Mutating an antibody Fv against a Brevibacillus sigma factor

The target is a sigma factor from Brevibacillus, or possibly one domain of it.

Target sequence: MKGCERLGKVGLEDVYQLHVNDIYRYLFRLTRDERLAEDLTQETFCRAFSSLDDYRGEKVRPWLFKVAYHAFVDGKRCGSCGGRKASDEQG

Starting Fv, numbered sequentially along each chain: VH: QVQLVQSGAEVKKPGASVKVSCKASGYTSRLRHRHWVRQAPGQGLEWMGWISGFFPFTNYTQMFQGRVTMTRDTSISTAYMEVSRLRSDDTAVYYCARTRGFTLRENAMDVWGKGTTVTVSS VL: QSALTQPPSASGSPGQSVTISCTGTSSDVGDYNEVSWYQQHPGKAPKLMIYEVSKRPSGVPDRFSGSKSGNTASLTVSGLQAEDEADYYCSSLTSNNNWVFGGGTKLTVL

All structures and binding changes described here are computed predictions, not measurements.

Step 1 makes L31Y in VH CDR-H1, where Leu31 packs against the target's Tyr16, Thr41 and Gln42. This mutation weakens predicted binding, so the starting design remains the template, the best design so far. The variant has no reliable pose, but a phenol ring may be too bulky for the space leucine fills.

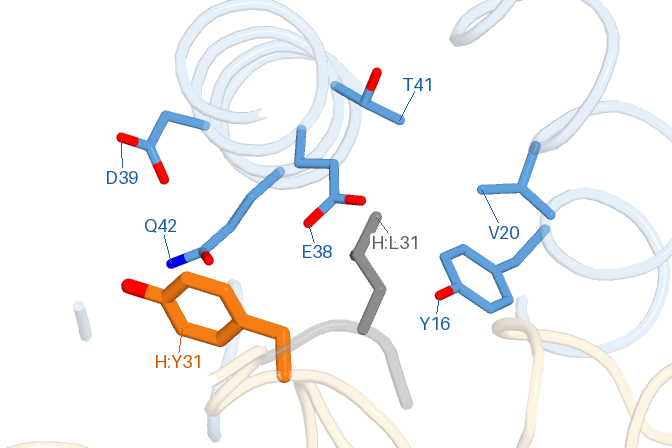
VH L31Y overlaid on the template's pose, with the old side chain gray, the new one orange, and target residues including Tyr16, Thr41 and Gln42 blue. Only one of the repeated predictions is pictured each time, with dashes for its possible hydrogen bonds; the text goes by what most predictions agree on, which may be fewer bonds.

Step 2 moves next door with VH R30Y, replacing an arginine that rests on the target's Gln42. This time, predicted binding gets better. Tyr30 keeps that packing and adds a backbone hydrogen bond to Gln42, while the pose shifts and VH Phe54 gains contact with the target's Tyr16. A rigid ring may seat the loop better than a flexible, charged chain. R30Y joins the template.

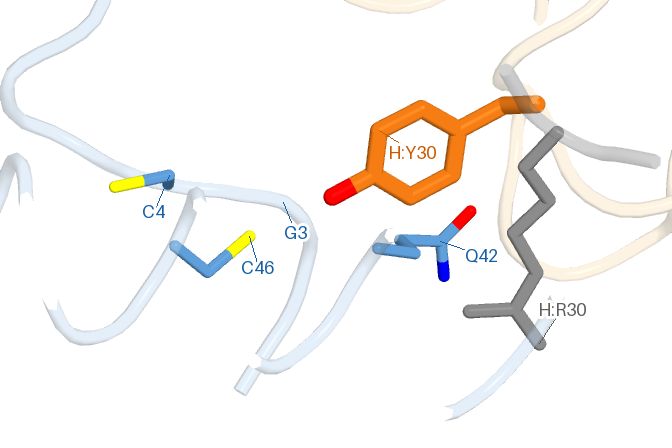
VH R30Y beside the target's Gln42 and Cys46.

Step 3 combines VH S29Y and F54Y. Ser29 hydrogen-bonds to the target's Glu38, and Phe54, in CDR-H2, lies against its Leu7, Tyr16, Phe45, Cys46 and Phe49. In silico, affinity declines sharply relative to the template. In a shifted pose, Tyr29 only grazes the target's Gln42, and Tyr54 leaves the hydrophobic patch for that same glutamine. Either the lost hydrogen bond or a hydroxyl unsuited to the patch could be responsible.

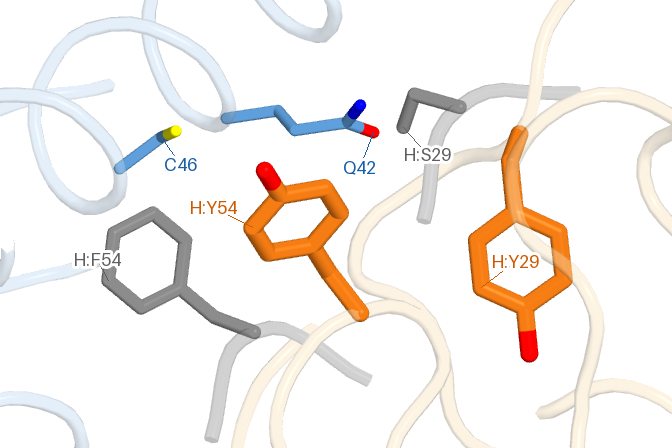
VH F54Y and S29Y near the target's Gln42 and Cys46, with the template overlaid on the new pose.

Step 4 changes the same patch-covering phenylalanine alone, with VH F54L. The variant is predicted to associate with the target less readily than the template. Leu54 reaches only the target's Tyr16 and Phe45, and new backbone hydrogen bonds from VH Leu31 and Phe102 to Tyr16 do not compensate. The patch appears to need the breadth of a ring as well as hydrophobicity.

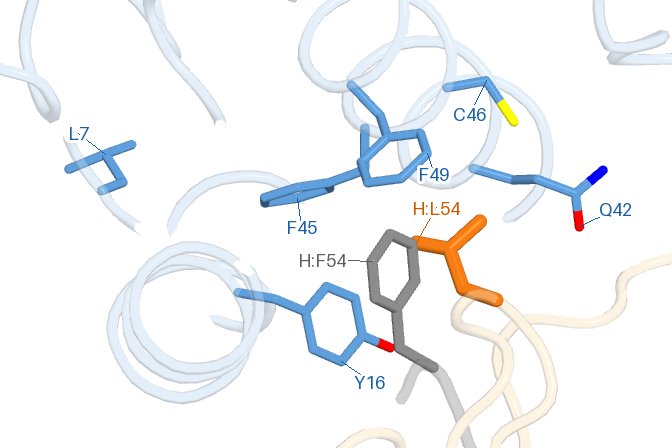
VH F54L with the target's Leu7, Tyr16, Phe45, Cys46 and Phe49.

Step 5 makes VH F102S in CDR-H3, where Phe102 packs against the target's Val20, Tyr24 and Glu38. Predicted binding goes down steeply, and no dependable pose emerges. A small polar serine presumably leaves that largely nonpolar surface uncovered.

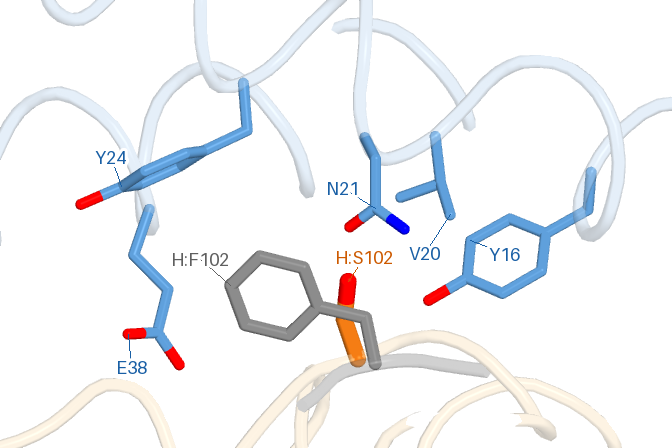
VH F102S overlaid on the template's pose, near the target's Val20, Tyr24 and Glu38.

Step 6 pairs VH F55W with F102V. Phe55 touches the target's Leu7, Gly8, Leu12, Glu13, Tyr16 and Phe49, while Phe102 covers its Val20, Tyr24 and Glu38. Together, the mutations greatly weaken predicted binding and leave the pose uncertain. Losing the ring at 102 would fit step 5, but the larger tryptophan may also contribute.

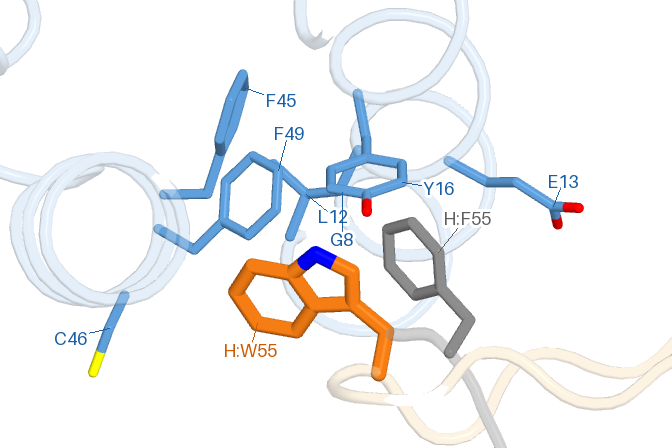
VH F55W with the target's Leu12, Glu13, Tyr16 and Phe49.

Step 7 makes VH G26E in CDR-H1, at a glycine that just brushes the target's Arg35. When it comes to this mutation, predicted binding stays about where it was, and the template is unchanged. Glu26 also only brushes Arg35. An opposite charge nearby seems to offer little when no salt bridge forms.

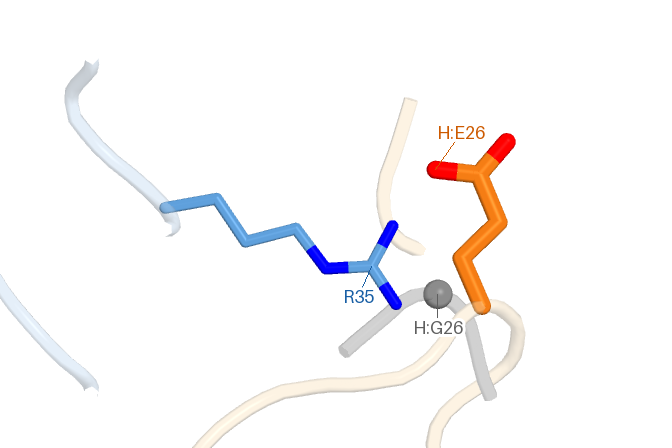
VH G26E near the target's Arg35.

Step 8 tries VH L31K, again replacing the leucine set against the target's Tyr16, Thr41 and Gln42. Computed affinity falls far below the template's. With no trustworthy pose to inspect, one can only infer that a long, charged side chain is costly to bury here.

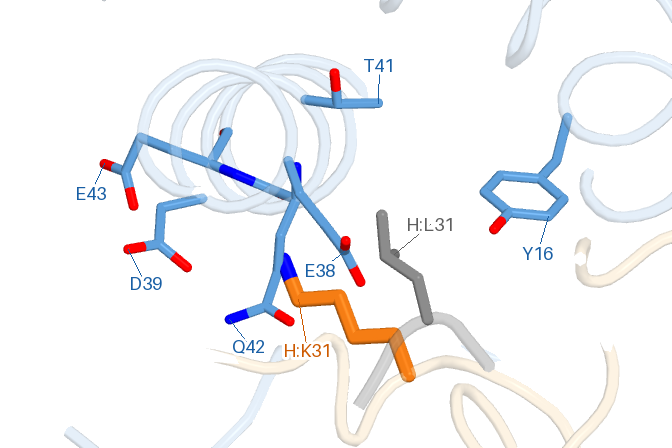
VH L31K overlaid on the template's pose, among the target's Tyr16, Glu38, Thr41 and Gln42.

Step 9 makes VH L104F in CDR-H3, where the leucine's backbone hydrogen-bonds to the target's Gln17. The modelled variant associates about as readily as the template and is not kept. The bond survives, although VH Thr103 loses its packing on Gln17. A contact made through the backbone probably depends little on the side chain.

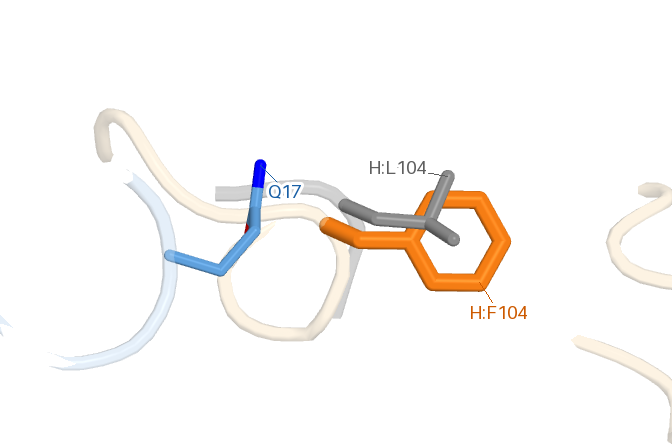
VH L104F beside the target's Gln17.

Step 10 combines VH S29T and S52L. Ser29 hydrogen-bonds to and packs on the target's Glu38, while Ser52, in CDR-H2, has no steady target contact. With this pair, predicted binding goes up. Thr29 preserves the Glu38 contacts, Leu52 packs on the target's Tyr16, and in the shifted pose VH Leu104 packs on its Gln17. Added nonpolar contact is a plausible reason, though this step cannot divide the credit. Both mutations enter the template.

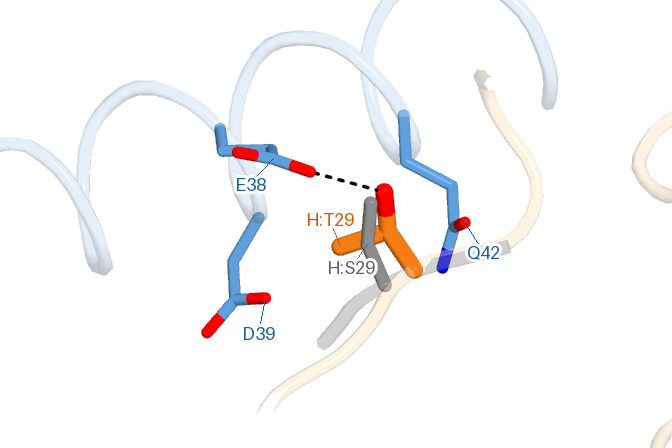
VH S29T with the target's Glu38, Asp39 and Gln42.

Step 11 makes VH F55L. In the current template, Phe55 packs only against the target's Phe49. The mutation leaves predicted binding essentially as is and is not carried forward. The pose shifts, but Leu55 still meets Phe49, suggesting that the ring is dispensable here.

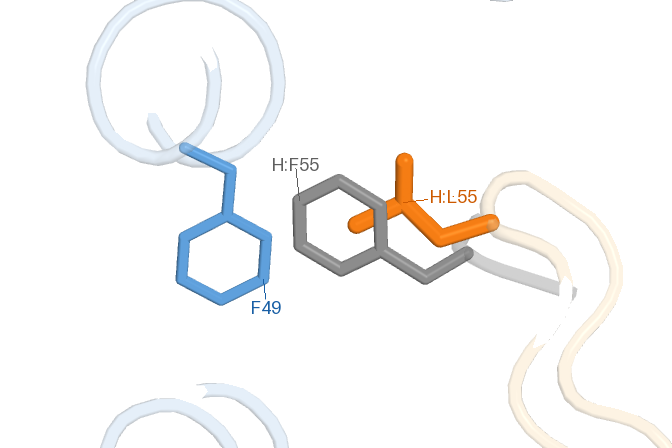
VH F55L near the target's Phe49, with the template overlaid on the new pose.

Step 12 tries VH F55K at that same contact with the target's Phe49. Here, predicted binding gets better. Lys55 itself only skims the target's Leu12, but VH Tyr30 gains packing on the target's Cys46 and VH His33 gains a hydrogen bond to its Gln17. The benefit may be indirect, with a water-friendly residue at the rim letting the loops settle. F55K joins the template.

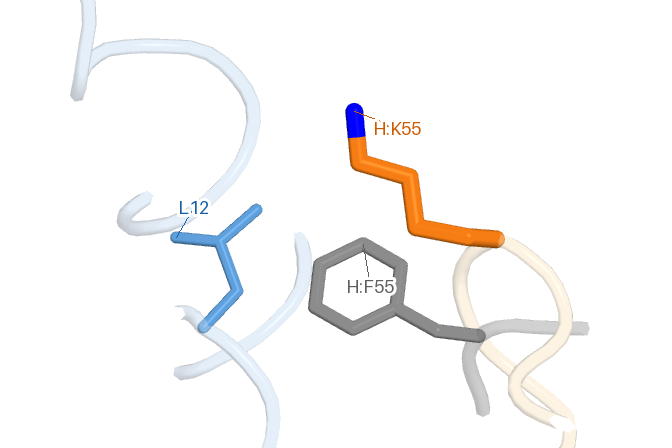
VH F55K near the target's Leu12, with the template overlaid on the new pose.

Step 13 makes VH L52T, replacing the leucine that packs on the target's Tyr16. In silico, affinity drops far below the template's. Thr52 makes no steady target contact, the pose shifts, and VH Tyr27 loses its hydrogen bonds to the target's Arg35 backbone and Asp39. Threonine may be too short or too polar to hold Tyr16.

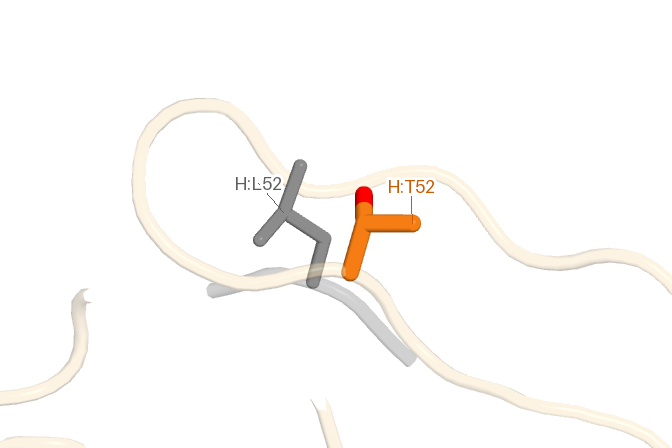
VH L52T, with the template overlaid on the new pose and no target residue close enough to draw.

Step 14 makes VH L31F. Leu31 now packs on the target's Tyr16, Glu38, Thr41 and Gln42, and its backbone hydrogen-bonds to Tyr16. The variant is predicted to associate much less readily. Phe31 keeps the backbone bond but packs only on the target's Gln42 and Cys46, and the shifted pose costs VH Tyr27 its bonds to Arg35 and Asp39. Since tyrosine and lysine also fared worse, the site probably selects for leucine's shape as well as its nonpolar character.

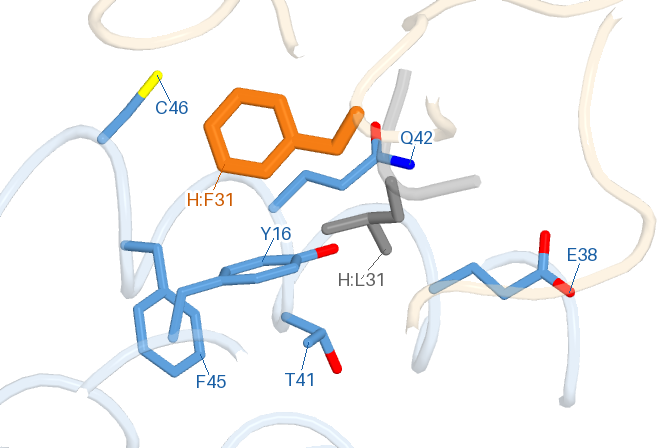
VH L31F among the target's Tyr16, Thr41, Gln42 and Cys46.

Step 15 pairs VH T29V with L31P. Thr29 hydrogen-bonds to the target's Glu38 and packs on Glu38 and Gln42, while Leu31 fills the site between its Tyr16, Glu38, Thr41 and Gln42. Predicted binding goes down sharply. Val29, lacking a hydroxyl, only grazes the target's Asp39 and Gln42, and Pro31 retains just the backbone bond to Tyr16. The pose moves and VH Tyr27 again loses its bonds. Either mutation could account for the decline.

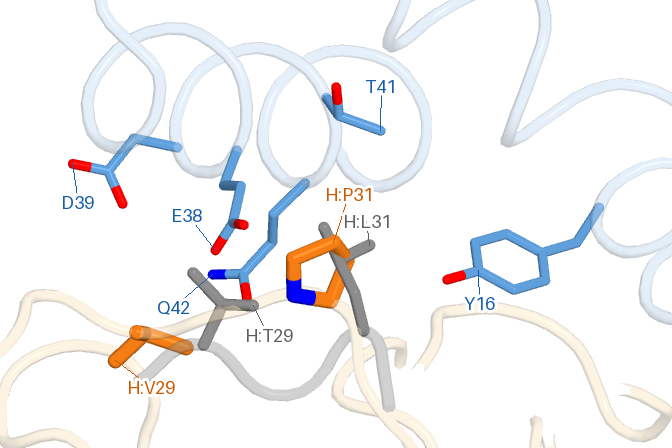
VH L31P and T29V with the target's Tyr16, Glu38, Asp39, Thr41 and Gln42.

Step 16 makes VH L52V, another replacement for the leucine on the target's Tyr16. This mutation greatly weakens predicted binding. Val52 finds no steady target contact, and the shifted pose loses interactions made by VH Tyr27, Tyr30 and Leu31. Valine is nonpolar yet fares like threonine, so leucine's longer reach is probably what counts.

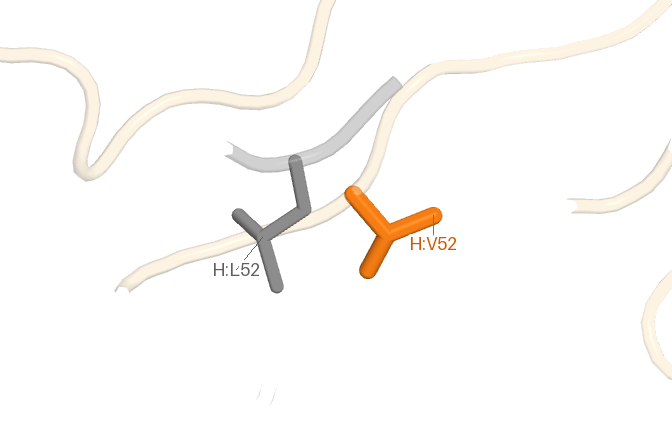
VH L52V, with the template overlaid on the new pose and no target residue within drawing range.

Step 17 combines VH R105Y in CDR-H3 with VL L93E in CDR-L3. Neither original residue touches the target steadily. With these two mutations, predicted binding gets much worse, and the pose becomes unreliable. Target contacts do not explain this, though either residue might support the loops from within the Fv.

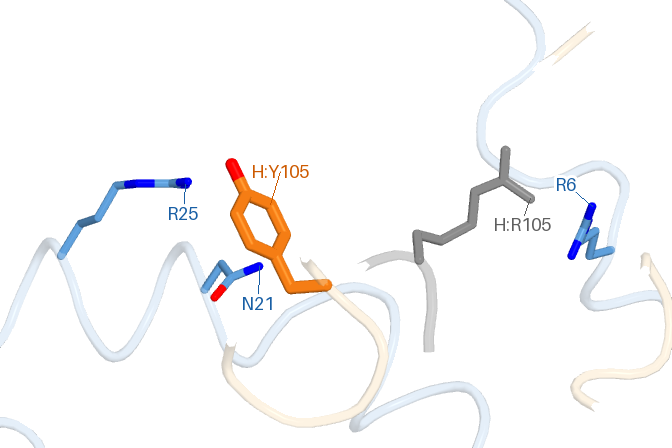
VH R105Y overlaid on the template's pose, near the target's Arg6, Asn21 and Arg25.

Step 18 makes VH G26F, at a glycine that has no steady target contact in this template. Computed affinity declines steeply. Phe26 gains no lasting contact, while the pose shifts and both the VH Tyr30 packing on the target's Cys46 and the VH His33 bond to its Gln17 disappear. Glutamate was tolerated on an earlier template, so the bulky ring may be more to blame than the loss of glycine.

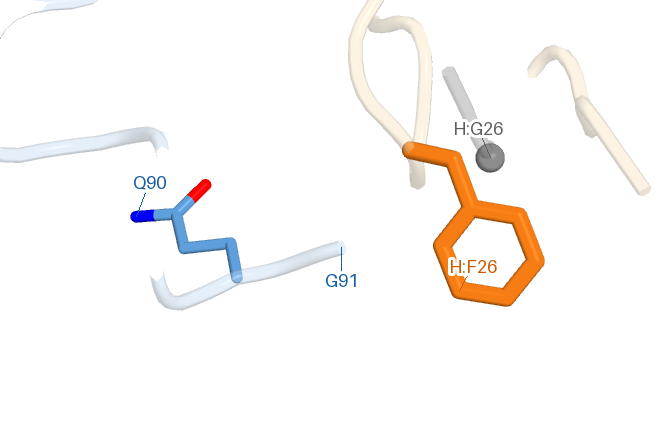
VH G26F near the target's Gln90 and Gly91.

The best design overall is the template from step 12, carrying VH S29T, R30Y, S52L and F55K. It is predicted to bind far better than the starting Fv, with a confidently modelled interface.

Final sequences: VH: QVQLVQSGAEVKKPGASVKVSCKASGYTTYLRHRHWVRQAPGQGLEWMGWILGFKPFTNYTQMFQGRVTMTRDTSISTAYMEVSRLRSDDTAVYYCARTRGFTLRENAMDVWGKGTTVTVSS VL: QSALTQPPSASGSPGQSVTISCTGTSSDVGDYNEVSWYQQHPGKAPKLMIYEVSKRPSGVPDRFSGSKSGNTASLTVSGLQAEDEADYYCSSLTSNNNWVFGGGTKLTVL

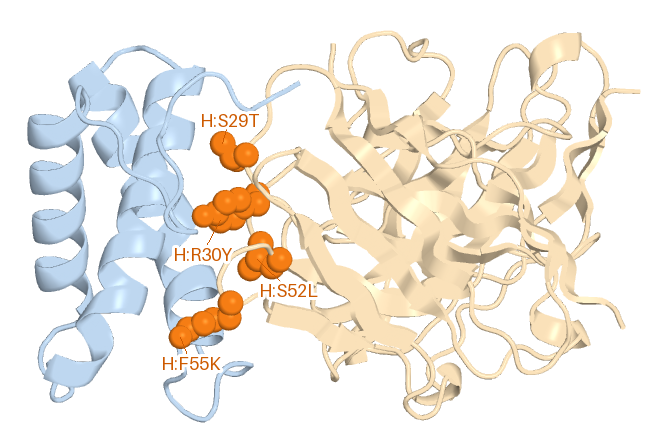
The whole final complex, with the target pale blue, the Fv pale orange and side chains that differ from the start shown as orange spheres.

On this target's helical surface, the predictions favor closely fitted nonpolar side chains from VH. They favor leucine at 31 and 52, both against the target's Tyr16, phenylalanine at 54 over its Tyr16, Phe45, Cys46 and Phe49, and phenylalanine at 102 over its Val20, Tyr24 and Glu38. Tyrosine at 30 suits the target's Gln42 and Cys46, while lysine is preferred at the peripheral position 55.

Polar contacts surround this core in the model. A small hydroxyl side chain at VH 29 and the salt bridge from VH Arg32 hold the target's Glu38. VH Tyr27 bonds to the target's Arg35 backbone and Asp39, VH His33 and the Leu104 backbone to its Gln17, and VH Glu106 to its Asn21, although Tyr27, Arg32, His33 and Glu106 were never varied.

The predictions argue against rings or lysine at VH 31, shorter side chains at 52, giving up the ring at 54 or 102, and a bulky aromatic at 26. They also favor caution with residues that make no steady target contact, since mutating these can still unsettle the whole pose.